Nanobody substitutions against a Vitreoscilla winged helix-turn-helix protein

The target is a winged helix-turn-helix domain-containing protein from Vitreoscilla sp.

Target sequence: MEQVCMNSNSNQASTSHTKAILAYMQQGHALTSLDALRLFGCLRLAARIADIKALGYPVHTRKIKVGGKTVAQYSLFSGE

Starting nanobody, numbered sequentially along the chain: QVQLQESGGGLVQAGGSLRLSCKASGITSSIDVMTWYRQAPGKERELVALIFSNGRTNTVDSVKGRFTISRDNVQNTVYLEMNNLKPEDTAVYYCNAFDLDYLESYWGQGTQVTVSS

Computed backbone of the complex, before any changes:
């Protein structure tokens, strides 16, 4: 029998997105929902950010303009 | 199971130095990043610096040039060398590791750093 720790498609997908997004931000990158979609296929960035916060990681949120719209940008670093 | 133990905190006068240590046990190859956070009274926990297993580091601008993170992969220990300490550096300092395989965050119990003016 195959040993699989995560078999649910929705749980596996959200878990994969959470770890990819956290690792990306730990490298010093910031991201918006469009970035998360383009890089990871993630449609629910805000939910993944909530999961990251529940793991104890503070997440900085900044409002930026993209194409005339104000969107949230998330990062672990609040630097310049 | 990863366990983290911080040490090296204490009381120091402004302008002084401290070296914090975080000894990790149970580290596996799935833990690439180890991080120092700090939390001052009444404030949110904040990232200070992190280090990858390959030695690459990121440090927040507010402490850049004063704090240096390093690691010893043989001893599974991460250090935070803090120089030119200021009263605003007063906080509990936490070590953190993230296990990619289990998606689990591990936190130490913290070490108090107090910088008197």
């Amino acid at each position: 029998m195959e040993q699989v720790c995560m078999n649910s498609n929705s749980n596996q997908a959200s878990t994969s997105h959470t770890k990819a997004i956290l690792a990306y931000m730990q490298q010093g990158h910031a991201l918006t929902s469009l970035d998360a979609l383009r890089l990871f296929g993630c449609l629910r960035l805000a939910a993944r950010i909530a999961d990251i916060k529940a793991l104890g990681y503070p997440v900085h949120t900044r409002k930026i303009k993209v194409g005339g719209k104000t969107v949230a940008q998330y990062s672990l670093f609040s630097g310049e | 199971q990863v366990q983290l133990q911080e040490s090296g905190g204490g009381l120091v006068q402004a302008g002084g130095s401290l070296r914090l240590s975080c000894k990790a046990s149970g580290i596996t190859s799935s833990i690439d990043v180890m991080t120092w956070y700090r939390q001052a009274p009444g404030k949110e926990r904040e990232l200070v610096a992190l280090i990858f297993s390959n030695g690459r580091t990121n440090t927040v601008d507010s402490v850049k040039g004063r704090f240096t993170i390093s690691r010893d992969n043989v001893q599974n220990t991460v250090y935070l060398e803090m120089n030119n300490l200021k009263p605003e550096d007063t906080a509990v300092y936490y070590c953190n590791a993230f296990d990619l395989d289990y998606l689990e965050s591990y936190w130490g119990q913290g070490t108090q750093v107090t910088v008197s003016s």

However plausible they look, all structures and binding effects here are computed, not measured.

Round 1 makes L50F and N96S in the starting nanobody, and the predicted effect is strongly negative. In the parent, CDR2 Leu50 rests against target Gln26 and Phe77, while CDR3 Asn96 hydrogen-bonds to target Tyr57. The variant cannot be placed reliably on the target. Phenylalanine may crowd its site, or serine may be too short to keep the bond.

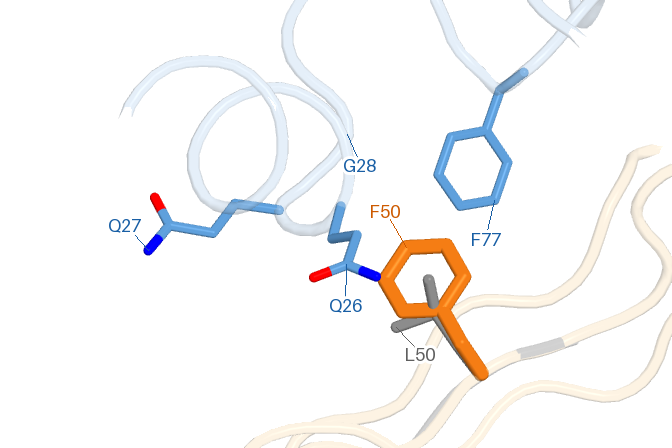
L50F near target Gln26 and Phe77, with the variant overlaid on the parent's pose, the old side chain gray, the new one orange and target residues blue. Here and below, any dashes link polar atoms that lie close in one sampled model; the description keeps to bonds found in a majority of the models.

Round 2 pairs F52S with N58Q, to negative predicted effect. The parent's Phe52 lies against target Gln27, and its Asn58 touches target Phe77 and hydrogen-bonds to the backbone of Gln26 and Gln27. Serine removes a broad ring and glutamine moves the amide outward. Either could explain why the variant's binding mode is uncertain.

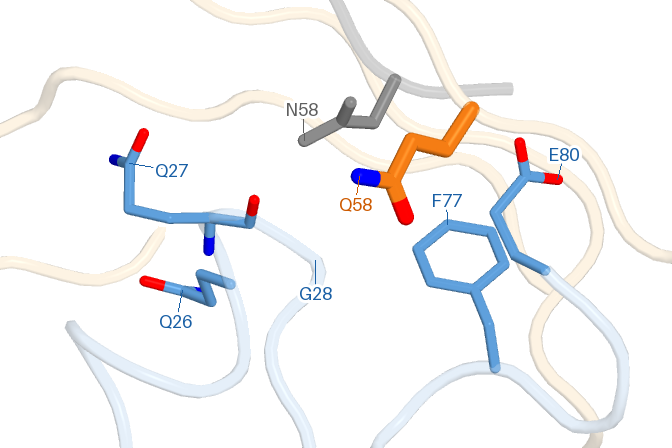
N58Q with target Gln26, Gln27, Gly28 and Phe77.

Round 3 brings L100W and S105A to CDR3, and the predicted effect is large and positive. Trp100 keeps leucine's contact and backbone hydrogen bond with target Lys19, and also reaches Ala23. Ala105 gives up serine's bond to the target Leu55 backbone but still sits against Leu55 and Tyr57. Framework Arg45 loses touch with target Pro58. Better nonpolar contact at either site may outweigh these losses, and this variant becomes the parent.

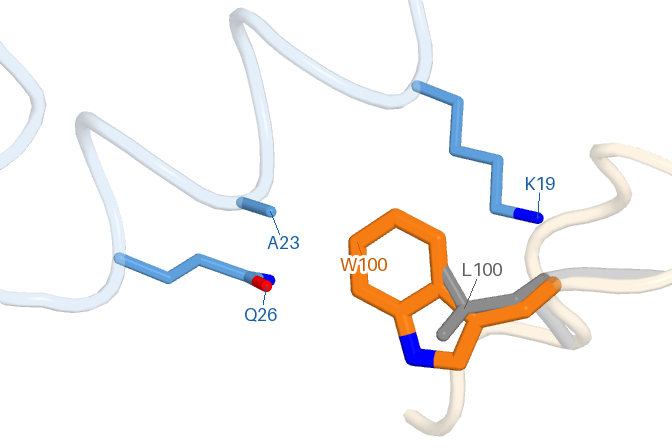
L100W beside target Lys19, Ala23 and Gln26.

For round 4, V33T and W100L, the prediction is strongly negative. Threonine puts a hydroxyl where CDR1 Val33 meets target Gln26, and leucine removes the ring that spans target Lys19 and Ala23. No dependable pose emerges. Leucine held a pose in the starting design, so its return may not be the whole explanation.

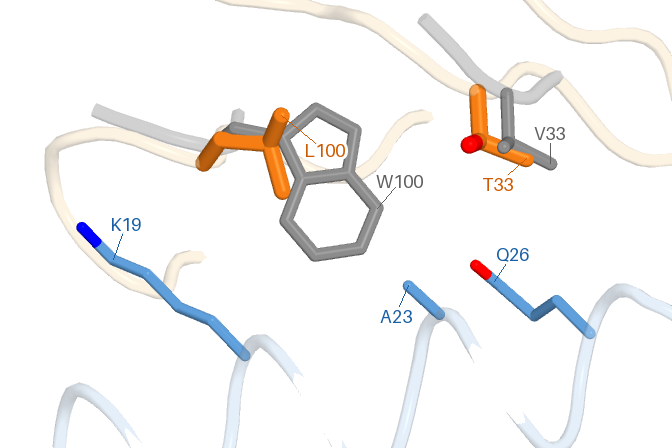
W100L and V33T near target Lys19, Ala23 and Gln26.

F52Y and A105N follow in round 5, with a large negative predicted effect. Tyrosine adds a hydroxyl to the ring facing target Gln27, and asparagine brings a bigger, polar group to alanine's place against target Leu55 and Tyr57. Crowding is conceivable at either site, though the pose is too uncertain to show it.

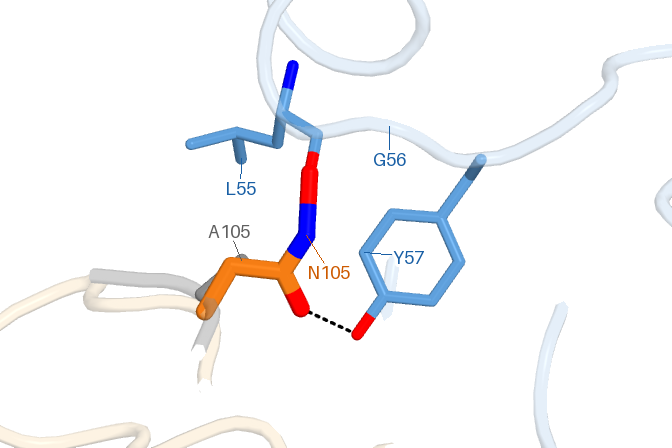
A105N beside target Leu55, Gly56 and Tyr57.

Round 6 combines W100L and A105N, and the predicted effect is strongly negative. The variant, which finds no settled position, changes both the tryptophan over target Lys19 and Ala23 and the alanine against target Leu55 and Tyr57. Each substitution has now fared badly with two different partners, which casts suspicion on both without isolating either.

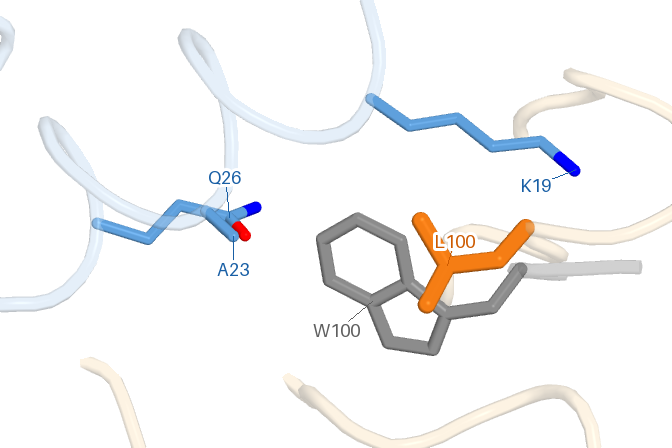
W100L with target Lys19, Ala23 and Gln26.

In round 7, F52N and L103V give a sharply negative prediction. The parent's Phe52 covers target Gln27, and its CDR3 Leu103 lies along Thr15, Thr18 and Lys19 of a target helix. Both replacements are smaller and may offer less surface, but no trustworthy pose is available to check this.

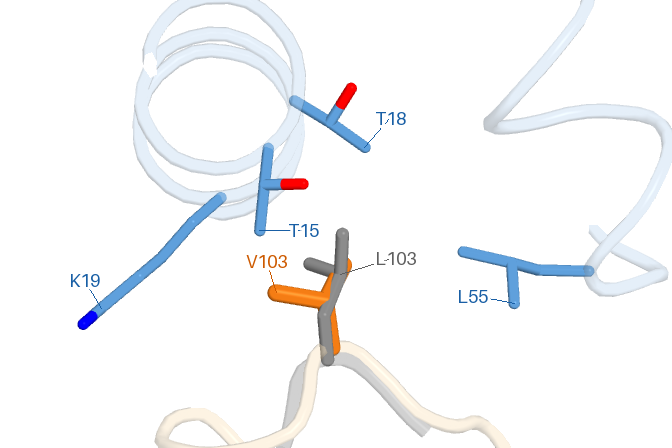
L103V near target Thr15, Thr18, Lys19 and Leu55.

Round 8 introduces F98K and L103S, whose predicted effect is large and negative. CDR3 Phe98 nestles against target Leu22 and Tyr57 in the parent. Lysine brings a charge to that largely nonpolar patch, near target Lys19, while serine shortens the side chain facing Thr15, Thr18 and Lys19. The charge is a plausible cause, although the variant's placement is unresolved.

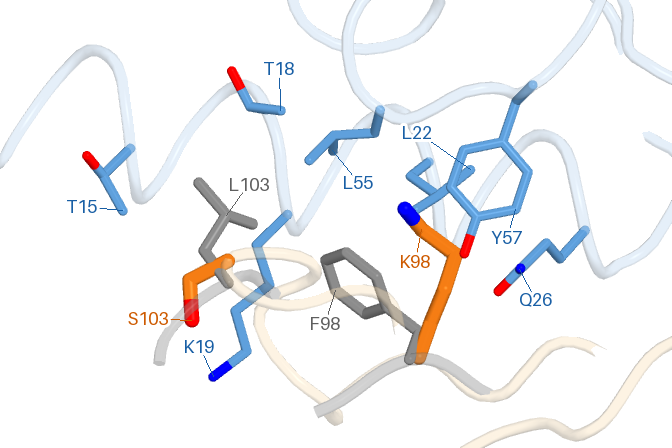
F98K and L103S overlaid on the parent's pose, with target Thr15, Lys19, Leu22 and Tyr57.

With N58M and W100M in round 9, the predicted effect is positive. Met58 drops asparagine's bond to the target Gln26 backbone, keeps Phe77, and adds contact with Gln27 and Gly28. Met100 still touches target Lys19 but loses the backbone bond and Ala23, and binder Arg56 loses its bond to the target Gln27 backbone. Flexible methionine at 58 may fit this helix end well enough to compensate, though the two substitutions are not separated. Both pass into the new parent.

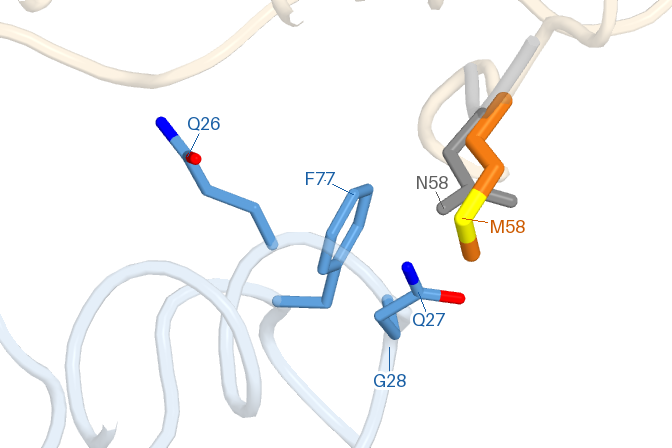
N58M against target Gln26, Gln27, Gly28 and Phe77.

Round 10 makes V33S and M100Q, for a strongly negative predicted effect. Ser33 replaces valine's packing against target Gln26 with a hydrogen bond, and Gln100 only grazes target Lys19. Binder Leu47 and Leu103 pick up target Leu76 and Thr18, respectively, but Arg45 loses a bond to the target Gly56 backbone and Met58 leaves target Gly28. The new hydrogen bond seems a poor trade for the lost packing.

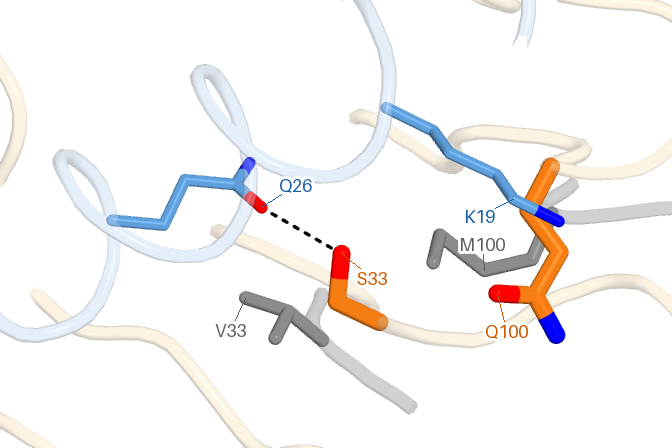
V33S and M100Q with target Gln26 and Lys19.

The prediction for M58Y and F98Y in round 11 is strongly negative. A rigid ring replaces the methionine fitted to target Gln27, Gly28 and Phe77, and a hydroxyl joins the ring lying against target Lys19, Leu22 and Tyr57. The complex becomes poorly defined, perhaps through crowding or a buried hydroxyl with no partner.

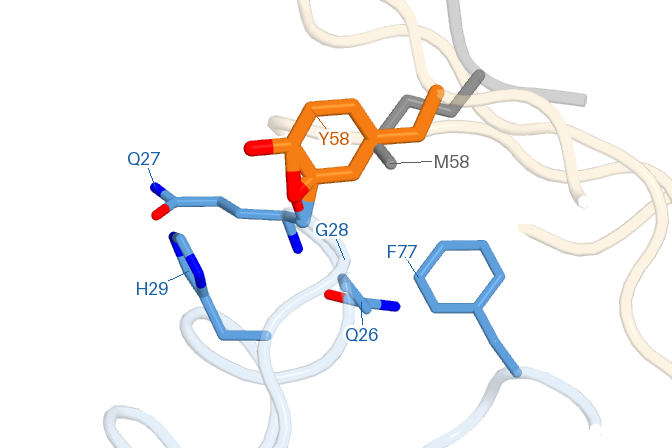
M58Y near target Gln26, Gln27, Gly28 and Phe77.

Round 12 tries L50Y and L103R, and the predicted effect is large and negative. Tyrosine enlarges the side chain touching target Gln26 and Phe77, and arginine brings positive charge to the position facing target Thr15 and Lys19. Repulsion from that lysine is possible, but the modelled placement is too doubtful to confirm it.

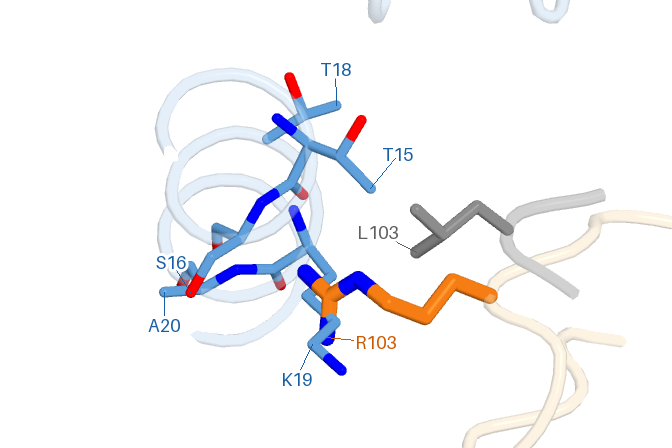
L103R overlaid on the parent's pose, near target Thr15, Thr18 and Lys19.

T28I and L103N, in round 13, have a positive predicted effect. CDR1 position 28 makes no lasting contact with the target before or after. Asn103 keeps leucine's contact with target Thr15 but releases Lys19, and Met100 gains a backbone hydrogen bond to that lysine. CDR3 may settle more comfortably, though an indirect contribution from Ile28 cannot be excluded. This variant is the next parent.

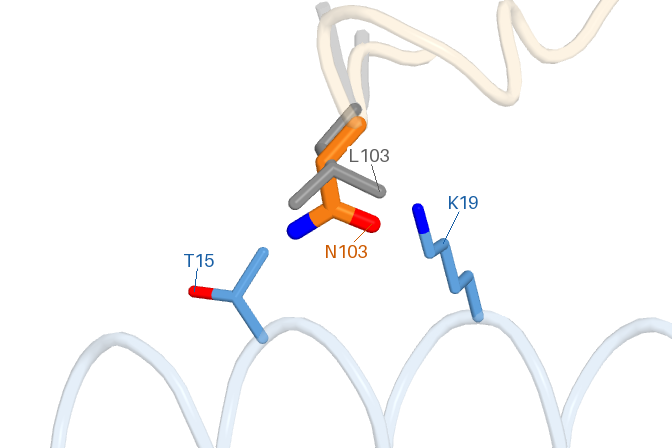
L103N beside target Thr15 and Lys19.

Round 14 makes L50F and F52L, with a strongly negative predicted result. The exchange adds a ring against target Gln26 and Phe77 and removes the one against Gln27, leaving no clear binding mode. The parent's hydrophobic residues are merely swapped, so shape probably matters here.

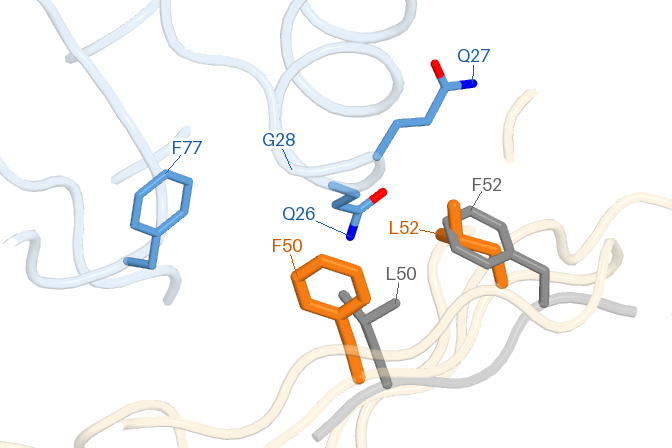
L50F and F52L near target Gln26, Gln27 and Phe77.

In round 15, N54G and M100W are predicted to be neutral, and the parent stays. Neither residue at CDR2 position 54 engages the target consistently. Trp100 makes the same contact and backbone bond with target Lys19 as methionine, this time without Ala23. The two side chains appear about equally suitable.

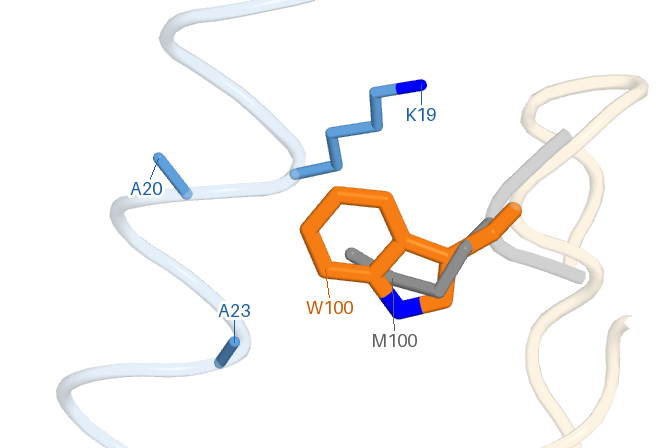
M100W with target Lys19, Ala20 and Ala23.

Round 16 pairs V33A with R56T, and the predicted effect is strongly negative. Ala33 hardly reaches target Gln26. The parent's Arg56 hydrogen-bonds to both the backbone and side chain of target Gln27, whereas Thr56 makes no sustained contact. Binder Leu50 also loses target Phe77. Both shorter side chains probably loosen the hold on the helix end.

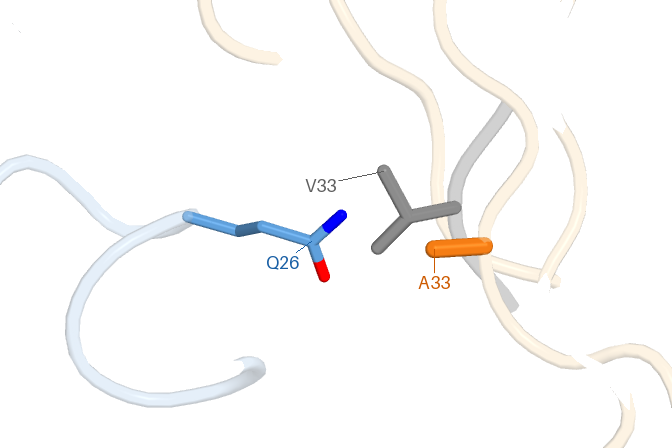
V33A facing target Gln26.

Round 17 makes L50Y and A105G, with a neutral predicted effect, so the parent is retained. Tyr50 keeps target Phe77 but loses Gln26, while Gly105 leaves target Leu55 and only brushes Tyr57. The nanobody shifts: Phe98 gains target Ala23 and Gln26, and Met100 gains Gln26, while Tyr37 loses target Tyr57 and Met58 loses target Gln27 and Gly28. A ring at 50 can therefore be accommodated, possibly because of this shift.

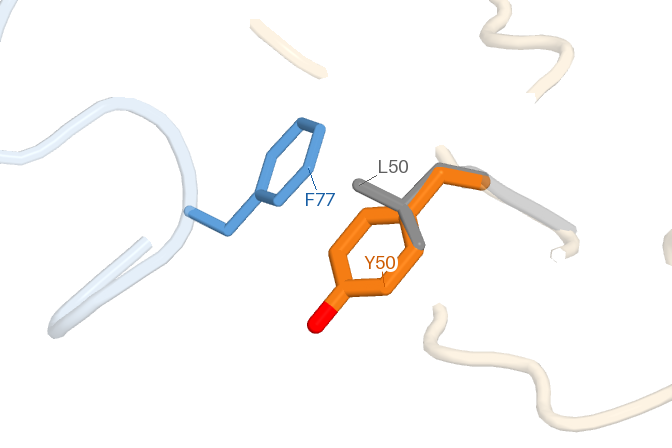
L50Y beside target Phe77, with the parent overlaid on the new pose.

The best design is the round 13 variant, which differs from the start by T28I, N58M, L100M, L103N and S105A. Its predicted improvement is large, and its interface is modelled with confidence.

Final sequence: QVQLQESGGGLVQAGGSLRLSCKASGIISSIDVMTWYRQAPGKERELVALIFSNGRTMTVDSVKGRFTISRDNVQNTVYLEMNNLKPEDTAVYYCNAFDMDYNEAYWGQGTQVTVSS

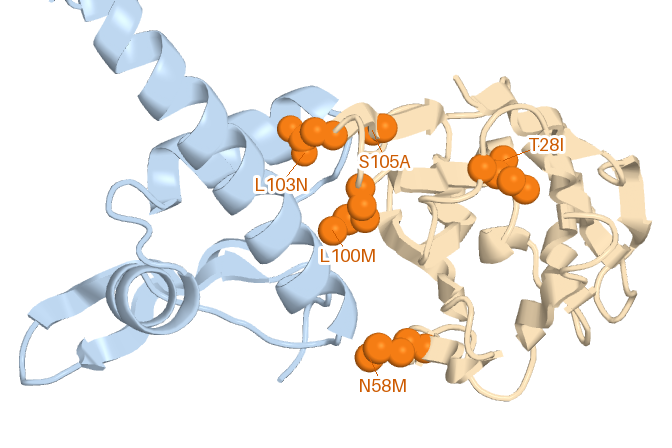
The final complex, with the target pale blue, the binder pale orange and side chains that differ from the start as orange spheres.

The predictions favor a binder that surrounds the target's helix end at Gln26 and Gln27 and the nearby Phe77. Binder Val33, Leu50, Phe52 and flexible Met58 supply nonpolar surface there, framework Leu47 and Val60 also meet Phe77, and Arg56 supplies hydrogen bonds to Gln27. Around target Leu55 to Pro58, the favored design keeps Asn96 bonded to Tyr57, a small Ala105, and the framework contacts of Tyr37, Arg45 and Trp107. Along the target helix bearing Thr15, Lys19 and Leu22, it uses Phe98, methionine or tryptophan at 100, and asparagine at 103.

Since substitutions always came in pairs, the cautions are tentative. The predictions disfavor replacing binder Phe52 or Phe98, shrinking Val33 or making it polar, shortening Asn96 or Arg56, and placing positive charge near target Lys19. Glutamine or tyrosine at 58, glutamine or leucine at 100, valine or serine at 103, and asparagine at 105 also accompany poorer predictions, and a ring at 50 at best breaks even.